User: The target is a ricin B lectin domain-containing protein from Coprinopsis marcescibilis: MSTGFPSGDFLILSLGSSRVLDVTNCETDDGTDIVLFVCKERSLNADSRNPWNDNQVFFIDGQGNLASKQSKHPIDVEEDRIVLRHRNDGVSLPAFHYSAATSEITIHTAPDPESDTDSYVLSYIPKYNPRITLPNGYSIFLPPNGSFADITEEGGEDGESSTQGNLDTELDDSLEWIRQVQVVEYVEPASEKERNRRMWALLPIAD

The starting minibinder is: SYDDLIAGMDAEELLKAGNQFEDVAIIQHLEYLEDAAESGIVLTQEEIDKLEEEMWEEIDEFHEMVKKHLENQ

Here is the predicted structure of the unmutated complex.
């Protein structure tokens, strides 16, 4: 109840990328990366579930930890990644919380003397835009939602008056099958794209 | 045939095979779409939808074989 996550089993959907959290290659080893992968569930109906997709399913265990349904192992943070952790005596695991008001997954770690903060939020690393091919055969990146004219203005030789320095050219909904998650400091996002990368939906699996 | 490949697998191996086949099919589908876009091939939404339907049909056929073998464990 205090975690903000639902009871029972659920998928964790990234709203910015339309991917779900996925324990890489359905491995169960300590330190296995958790990434964003294409959602394999075509229905949240329990009658249509295949048990081999449980590497995309999570729950809150009896100790309040976020855990993988496949392995029952809890989730930990290593540097800026999230991983499976085989529980050890005396090791404190981060607290994961979901805020329905902001759609953010916040992460609270033990104090680190090398860091001024113990509060983080789950995001992912953006992906670059696909290249486009010009009539002369050259390829360039097209900004998201931009036109070729926008690229020309932003890359113009007189760019002293340009404001394109904040233009985020990564394509968050690109076709590649995987995204790397990223744990970032819980500060105000610098752009709408950064805000969208920090937005998650929890999809309960119906029994 | 795929049925021959999974014959003799135990339950744990069958569960992994179901997961891995689905992952590979999805990855191949998305890599084809990405390669087509980078090569300047323009697919209509109807063509994309048909390719995806064919992918899911292949996945479903494999999963039915896995389910049958799991039931025989």
């Amino acid at each position: 109840m205090s975690t903000g996550f639902p009871s029972g089993d659920f998928l964790i959907l990234s709203l910015g990328s339309s991917r779900v959290l996925d324990v890489t290659n359905c491995e169960t080893d300590d330190g296995t990366d958790i990434v964003l992968f294409v959602c394999k569930e075509r229905s949240l109906n329990a009658d249509s579930r295949n048990p081999w997709n449980d590497n995309q399913v999570f729950f809150i265990d009896g100790q309040g930890n976020l855990a993988s349904k496949q392995s029952k192992h809890p989730i930990d943070v290593e540097e800026d990644r999230i991983v499976l952790r085989h529980r050890n005596d005396g090791v404190s695991l981060p607290a994961f919380h979901y805020s329905a008001a902001t759609s953010e997954i916040t992460i609270h770690t033990a104090p680190d003397p090398e860091s001024d903060t113990d509060s983080y939020v789950l995001s992912y690393i953006p992906k670059y835009n696909p290249r486009i091919t010009l009539p002369n055969g050259y390829s360039i990146f097209l900004p998201p939602n931009g036109s070729f004219a926008d690229i020309t203005e932003e890359g113009g030789e007189d760019g002293e008056s340009s404001t394109q320095g904040n233009l985020d050219t990564e394509l968050d909904d690109s076709l590649e099958w995987i995204r790397q998650v990223q744990v970032v400091e819980y500060v105000e996002p610098a752009s709408e794209k950064e805000r969208n990368r920090r937005m998650w939906a929890l999809l309960p699996i119906a029994d | 045939s795929y049925d021959d490949l999974i014959a003799g697998m135990d339950a744990e191996e069958l569960l992994k095979a179901g997961n891995q086949f689905e992952d590979v099919a999805i990855i191949q589908h998305l890599e084809y779409l990405e390669d087509a876009a980078e090569s300047g091939i323009v697919l209509t939404q109807e063509e994309i939808d048909k390719l995806e339907e064919e992918m899911w049909e292949e996945i479903d056929e494999f999963h039915e074989m896995v389910k049958k073998h799991l039931e025989n464990q």

Where do they meet?

Advisor: The binder's second and third helices cover a site made mostly of loops, including the target's Lys40, Arg42, Trp52 and Trp177, with Phe37 on a strand. Every structure and binding outcome here is computed rather than measured.

User: Suppose tryptophan goes in place of the binder's Leu33, which only grazes the target's Leu175. What happens to binding?

Advisor: Predicted binding decreases, so the starting design remains the current lead. Trp33 does rest against Leu175, so the contacts don't explain the loss.

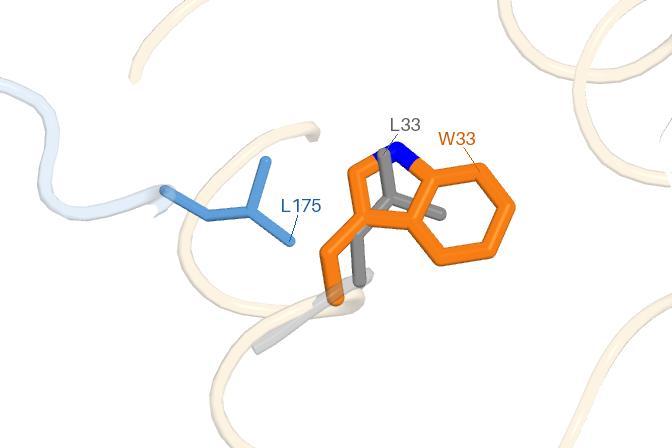
Tryptophan in place of Leu33 near Leu175, with the old side chain gray, the new one orange and target residues blue. Here and below, any dashes link polar atoms that lie close in one sampled model; only those that persist from model to model count as bonds in the text.

User: Asp60, in the third helix, forms a salt bridge with the target's Arg42. Does arginine in its place weaken binding?

Advisor: Yes, in the model it does. Arg60 finds no lasting partner, although the binder's Glu38 gains a salt bridge to the target's Arg131. Replacing an attractive charge pair with two positive charges is the likely cost.

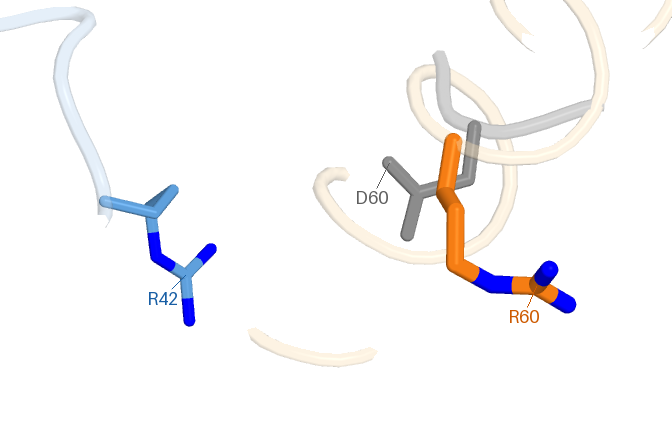
Arginine in place of Asp60, with the target's Arg42.

User: Gly18 barely reaches the target's Trp52, while Lys67 lies against it. With alanine in place of Gly18 and arginine in place of Lys67, is the variant a stronger or weaker binder?

Advisor: Stronger, by prediction, and it becomes the current lead. Ala18 packs against Trp52 and Arg67 hydrogen-bonds to the target's Asn50, though the binder's Leu15 leaves the target's Pro51. Alanine may fill a small gap and steady the helix, but either mutation could be responsible.

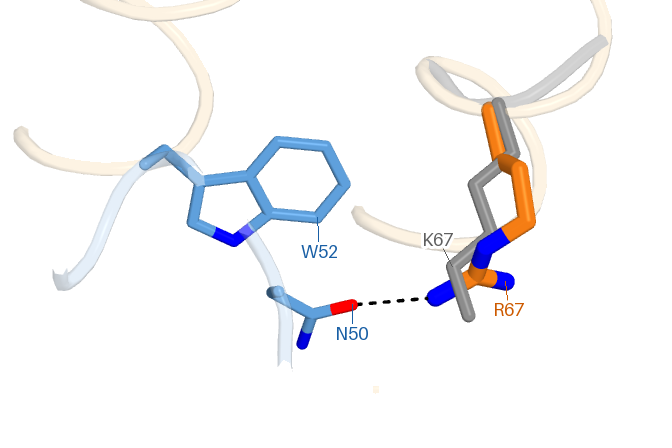
Arginine in place of Lys67, with the target's Asn50 and Trp52.

User: Asn19 touches the target's Cys26 and Trp52, hydrogen-bonding to the Trp52 backbone and to Asn55. Would arginine in its place change binding?

Advisor: Yes, predicted binding is far weaker. Arg19 keeps the packing but neither hydrogen bond. The binder's Lys16, His63 and Arg67 also lose polar links, to the target's Glu27, Trp52 and Asn50 respectively. The long side chain may fit poorly among these particular neighbours.

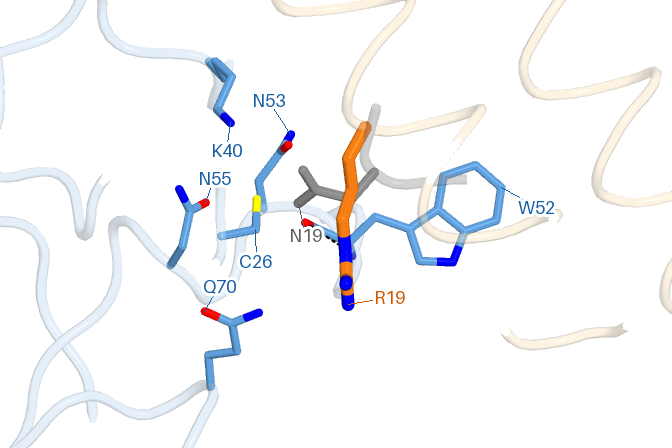
Arginine in place of Asn19, with the target's Cys26, Trp52 and Asn55.

User: Ile27 sits against the target's Phe37 and Trp177, and Asp60 pairs with Arg42. What happens with aspartate in place of Ile27 and tryptophan in place of Asp60?

Advisor: Predicted binding drops sharply, and the binder has no reliable placement. Putting a charge against aromatic rings and removing a salt bridge could each hurt.

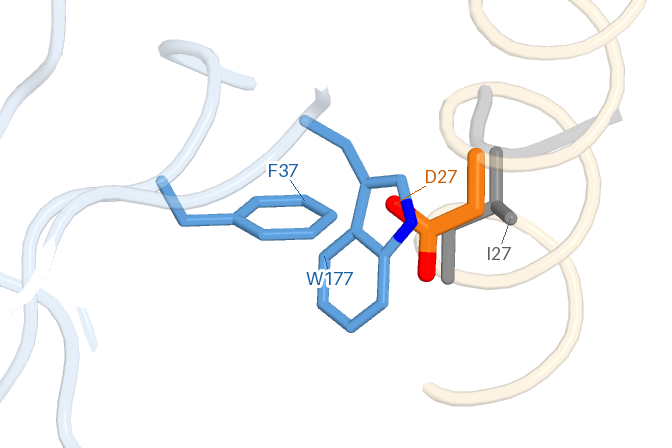
Aspartate in place of Ile27, laid onto the earlier design's pose, with the target's Phe37 and Trp177.

User: Leu15 contacts the target's Trp52, while Gln20 and Gln28 have no regular partners. Does aspartate in place of Leu15, with leucine in place of Gln20 and alanine in place of Gln28, weaken binding?

Advisor: Yes, the prediction is weaker. Asp15 touches and hydrogen-bonds to Trp52, and the other two stay unengaged. The binder's Asn19, His63 and Arg67 each lose a hydrogen bond, which may explain the decline, but no single mutation can be blamed.

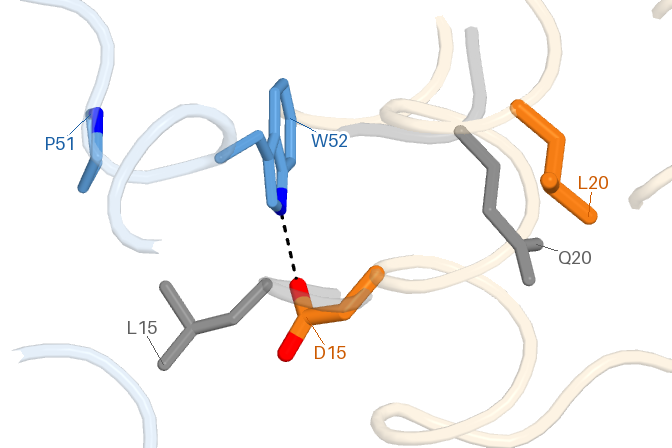
Aspartate in place of Leu15 and leucine in place of Gln20, with the target's Pro51 and Trp52.

User: Leu70, late in the third helix, also leans on the target's Trp52. Is the variant with isoleucine there stronger or weaker than the current lead?

Advisor: Weaker, as modelled. Ile70 fails to stay in contact. Isoleucine branches closer to the backbone, which probably suits this spot less well.

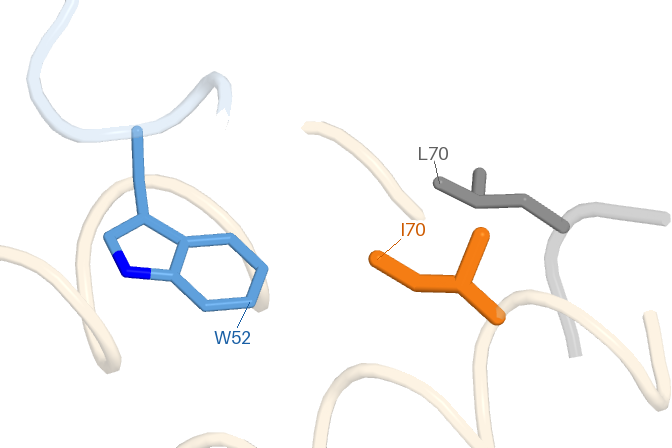
Isoleucine in place of Leu70, with the target's Trp52.

User: Glu22 lies along the target's Lys40 and hydrogen-bonds to Asn53. Would leucine in its place make a difference?

Advisor: Yes, it is expected to bind more weakly. Leu22 still touches Lys40 but cannot bond to Asn53. Lys40 also gains a hydrogen bond from the binder's Asn19 and loses contact with its Ile26, so the cost may lie in this local rearrangement.

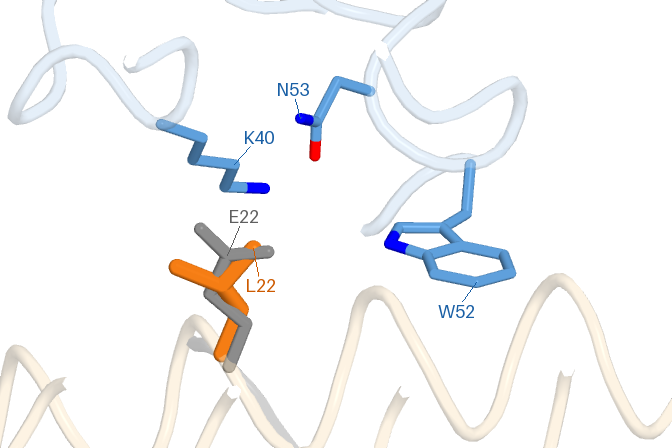
Leucine in place of Glu22, with the target's Lys40, Trp52 and Asn53.

User: Besides Glu22 at Lys40 and Asn53, the binder's Glu38 touches the target's Arg131, and its Trp56 covers Arg42. What happens with tyrosine in place of Glu22, methionine in place of Glu38 and leucine in place of Trp56?

Advisor: Computed binding falls steeply, leaving no trustworthy pose. Two acids and an aromatic ring, all good partners for positive side chains, are replaced together, so the cause can't be separated out.

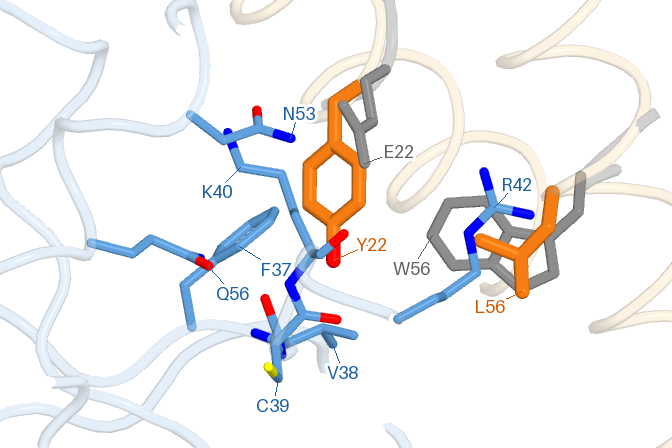
Tyrosine in place of Glu22 and leucine in place of Trp56, laid onto the earlier design's pose, with target residues including Lys40, Arg42 and Asn53.

User: Leu30 rests on the target's Trp177. Does arginine in its place weaken binding?

Advisor: Yes, severely, according to the prediction, and the binder's position becomes uncertain. A long, charged side chain probably cannot stand in for leucine's compact, nonpolar fit against the ring.

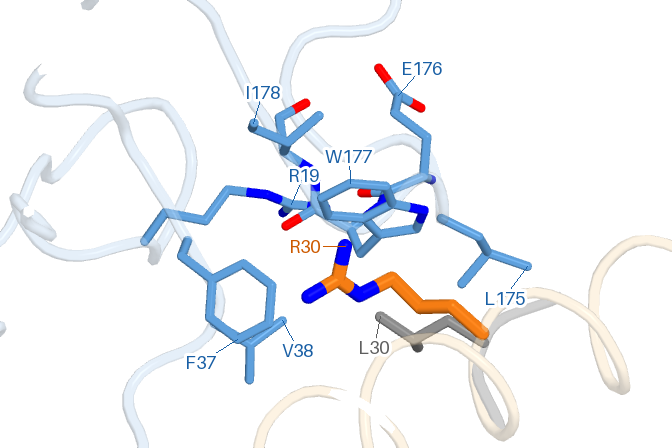
Arginine in place of Leu30, laid onto the earlier design's pose, with the target's Arg19, Phe37 and Trp177.

User: Leu15 and Val66 both touch the target's Trp52. With arginine in place of Leu15 and methionine in place of Val66, is the variant stronger or weaker?

Advisor: Weaker, the model suggests. Both new residues still reach Trp52, and the binder's Trp56 picks up the target's Lys40, but His63 and Arg67 lose their hydrogen bonds to the target. The longer side chains may crowd the Trp52 loop.

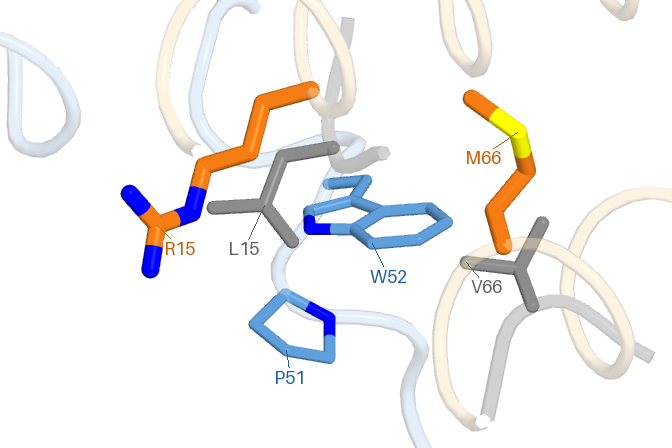
Arginine in place of Leu15 and methionine in place of Val66, with the target's Pro51 and Trp52.

User: Would glutamate in place of Leu30, the residue on the target's Trp177, leave binding any different from the current lead's?

Advisor: Yes, it is predicted to be much weaker, with no dependable pose. Since both signs of charge fare badly, this position probably needs a hydrophobic side chain.

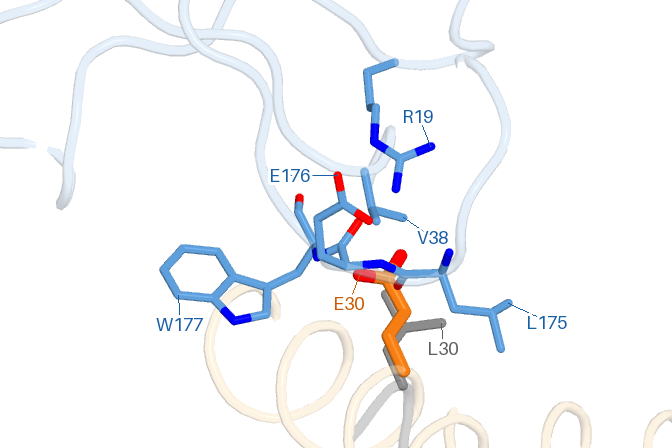
Glutamate in place of Leu30, laid onto the earlier design's pose, with the target's Arg19, Leu175 and Trp177.

User: Glu38 touches the target's Arg131, and Val66 its Trp52. What happens with glutamine in place of Glu38 and tyrosine in place of Val66?

Advisor: Modelled binding decreases. Gln38 hydrogen-bonds to the Arg131 backbone and Tyr66 lies against Trp52, so the contacts offer no clear explanation. The lost charge or the added bulk might matter.

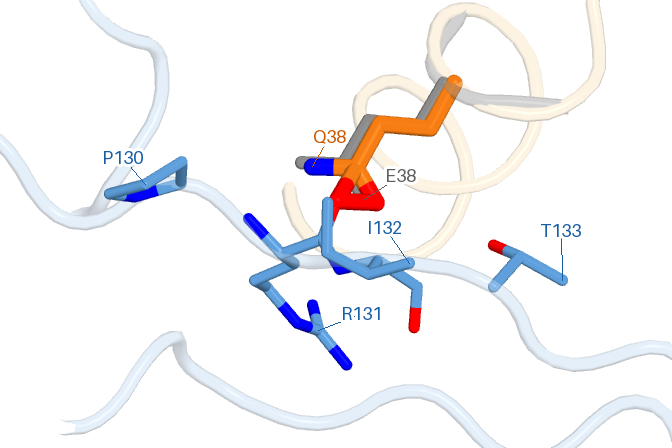
Glutamine in place of Glu38, with the old binder laid onto the new pose, beside the target's Pro130, Arg131 and Ile132.

User: Asp23 touches the target's Phe37 and forms a salt bridge with Lys40, Ile27 meets Phe37 and Trp177, and Leu33 skims Leu175. Does glutamine in place of Asp23, with valine in place of Ile27 and tyrosine in place of Leu33, weaken binding?

Advisor: Yes, greatly, in the prediction, and no convincing pose emerges. Glutamine cannot form the salt bridge and valine offers the rings less surface, but any of the three could contribute.

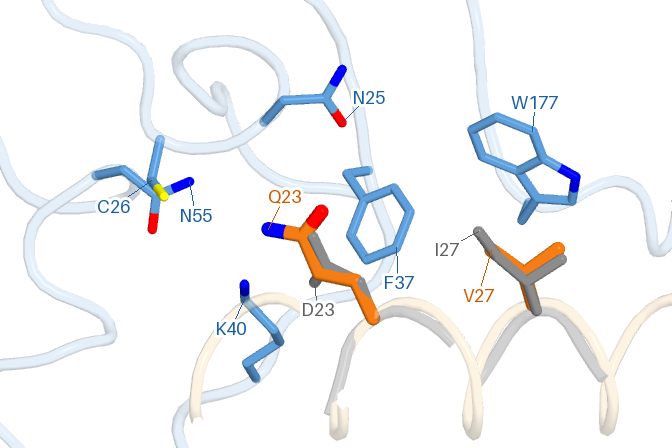
Glutamine in place of Asp23 and valine in place of Ile27, laid onto the earlier design's pose, with the target's Phe37, Lys40 and Trp177.

User: Asn19 contacts the target's Cys26, Trp52 and Asn55, Glu22 its Lys40 and Asn53, and His63 touches and hydrogen-bonds to Trp52. With arginine in place of Asn19, proline in place of Glu22 and glutamine in place of His63, is the variant stronger or weaker?

Advisor: Stronger, as computed, and it becomes the current lead. Arg19 packs against Cys26 and Trp52, Pro22 against Lys40, and Gln63 against Trp52 while hydrogen-bonding to the target's Asn50. The binder's Gln20 now bonds to the target's Asn25 backbone and its Glu31 reaches Trp177, though its Asp23 nears the like-charged Asp22 of the target.

Arg19 alone fared badly, and proline usually strains a helix. The combination may seat the binder differently, but no one mutation can take the credit.

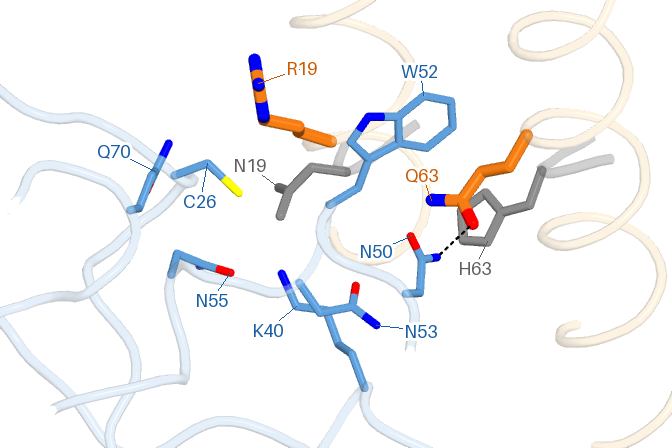
Arginine in place of Asn19 and glutamine in place of His63, with the target's Cys26, Asn50 and Trp52.

User: Asp3, in the first helix, has no steady partner on the target. Would glutamate in its place change binding?

Advisor: No, predicted binding is essentially the same, and the current lead stays. Glu3 keeps the charge and remains clear of the target. The binder's Glu31 slips off Trp177 at no apparent cost.

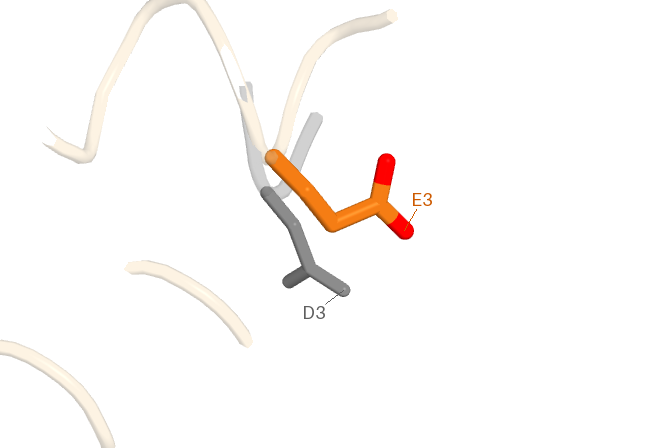
Glutamate in place of Asp3, with no target residue close enough to draw.

User: Leu15 still lies against the target's Trp52. What happens with aspartate in its place, on its own?

Advisor: Predicted binding increases, making this the current lead. Asp15 hydrogen-bonds to Trp52, which seems to outweigh the binder's Pro22 easing off Lys40 and its Glu31 leaving Trp177. The earlier loss with Asp15 may reflect its companion mutations or the different lead.

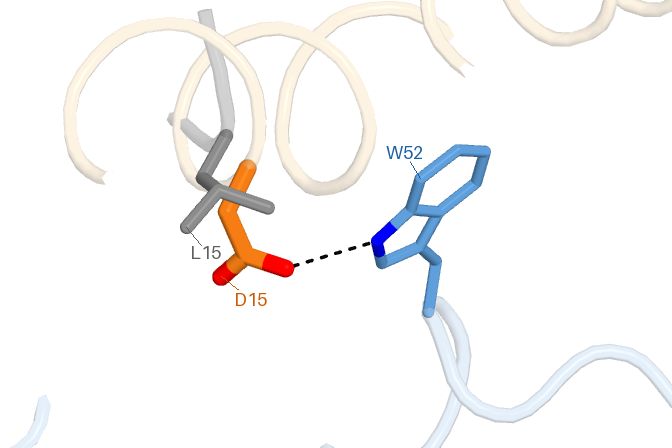
Aspartate in place of Leu15, with the target's Trp52.

User: Pro22 now just brushes the target's Lys40 and Asn53, Ile27 meets Phe37 and Trp177, and Leu33 rests on Leu175. Does asparagine in place of Pro22, with valine in place of Ile27 and tyrosine in place of Leu33, weaken binding?

Advisor: Yes, the predicted loss is large. Asn22 touches Lys40 and bonds to Asn53, Val27 keeps both aromatic partners, and the binder's Lys16 pairs with the target's Glu27, while Tyr33 hardly reaches Leu175. These contacts don't account for so large a drop. Val27 and Tyr33 also appeared together in another poor variant, which makes them suspects.

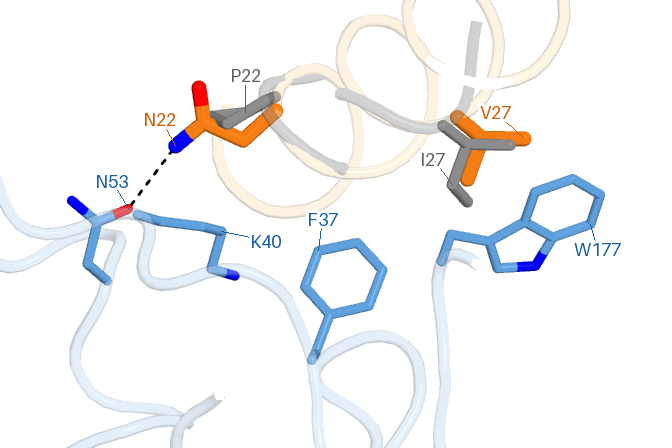
Valine in place of Ile27 and asparagine in place of Pro22, with the target's Phe37, Lys40, Asn53 and Trp177.

User: Which design is best overall?

Advisor: The one carrying Asp15, Ala18, Arg19, Pro22, Gln63 and Arg67. It has a confidently modelled interface and is predicted to bind far better than the start.

Its sequence is: SYDDLIAGMDAEELDKAARQFPDVAIIQHLEYLEDAAESGIVLTQEEIDKLEEEMWEEIDEFQEMVRKHLENQ

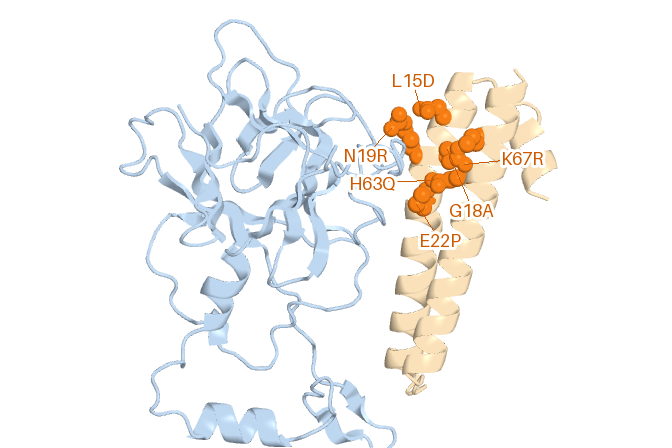
The final complex, with the target pale blue, the binder pale orange and side chains that differ from the start as orange spheres.

User: What does this target want from a binder?

Advisor: The predictions favor a hydrophobic patch, Ile26, Ile27 and Leu30, over the target's Phe37, Val38 and Trp177, with Leu33 beside Leu175. They favor acids facing the target's positive charges, Asp23 at Lys40 and Asp60 at Arg42, with the binder's Trp56 covering both.

Around the target's Trp52, they favor packing from Ala18, Arg19, Val66 and Arg67, plus hydrogen bonds from Asp15 to Trp52 and from Gln63 to Asn50. Arg19 is supported only alongside Pro22 and Gln63.

They disfavor charge at binder position 30, arginine at 60, tryptophan at 33, leucine at 22 and isoleucine at 70. Variants with larger residues at 66 or replacements for Ile27 also fare worse, though those changes never appear alone.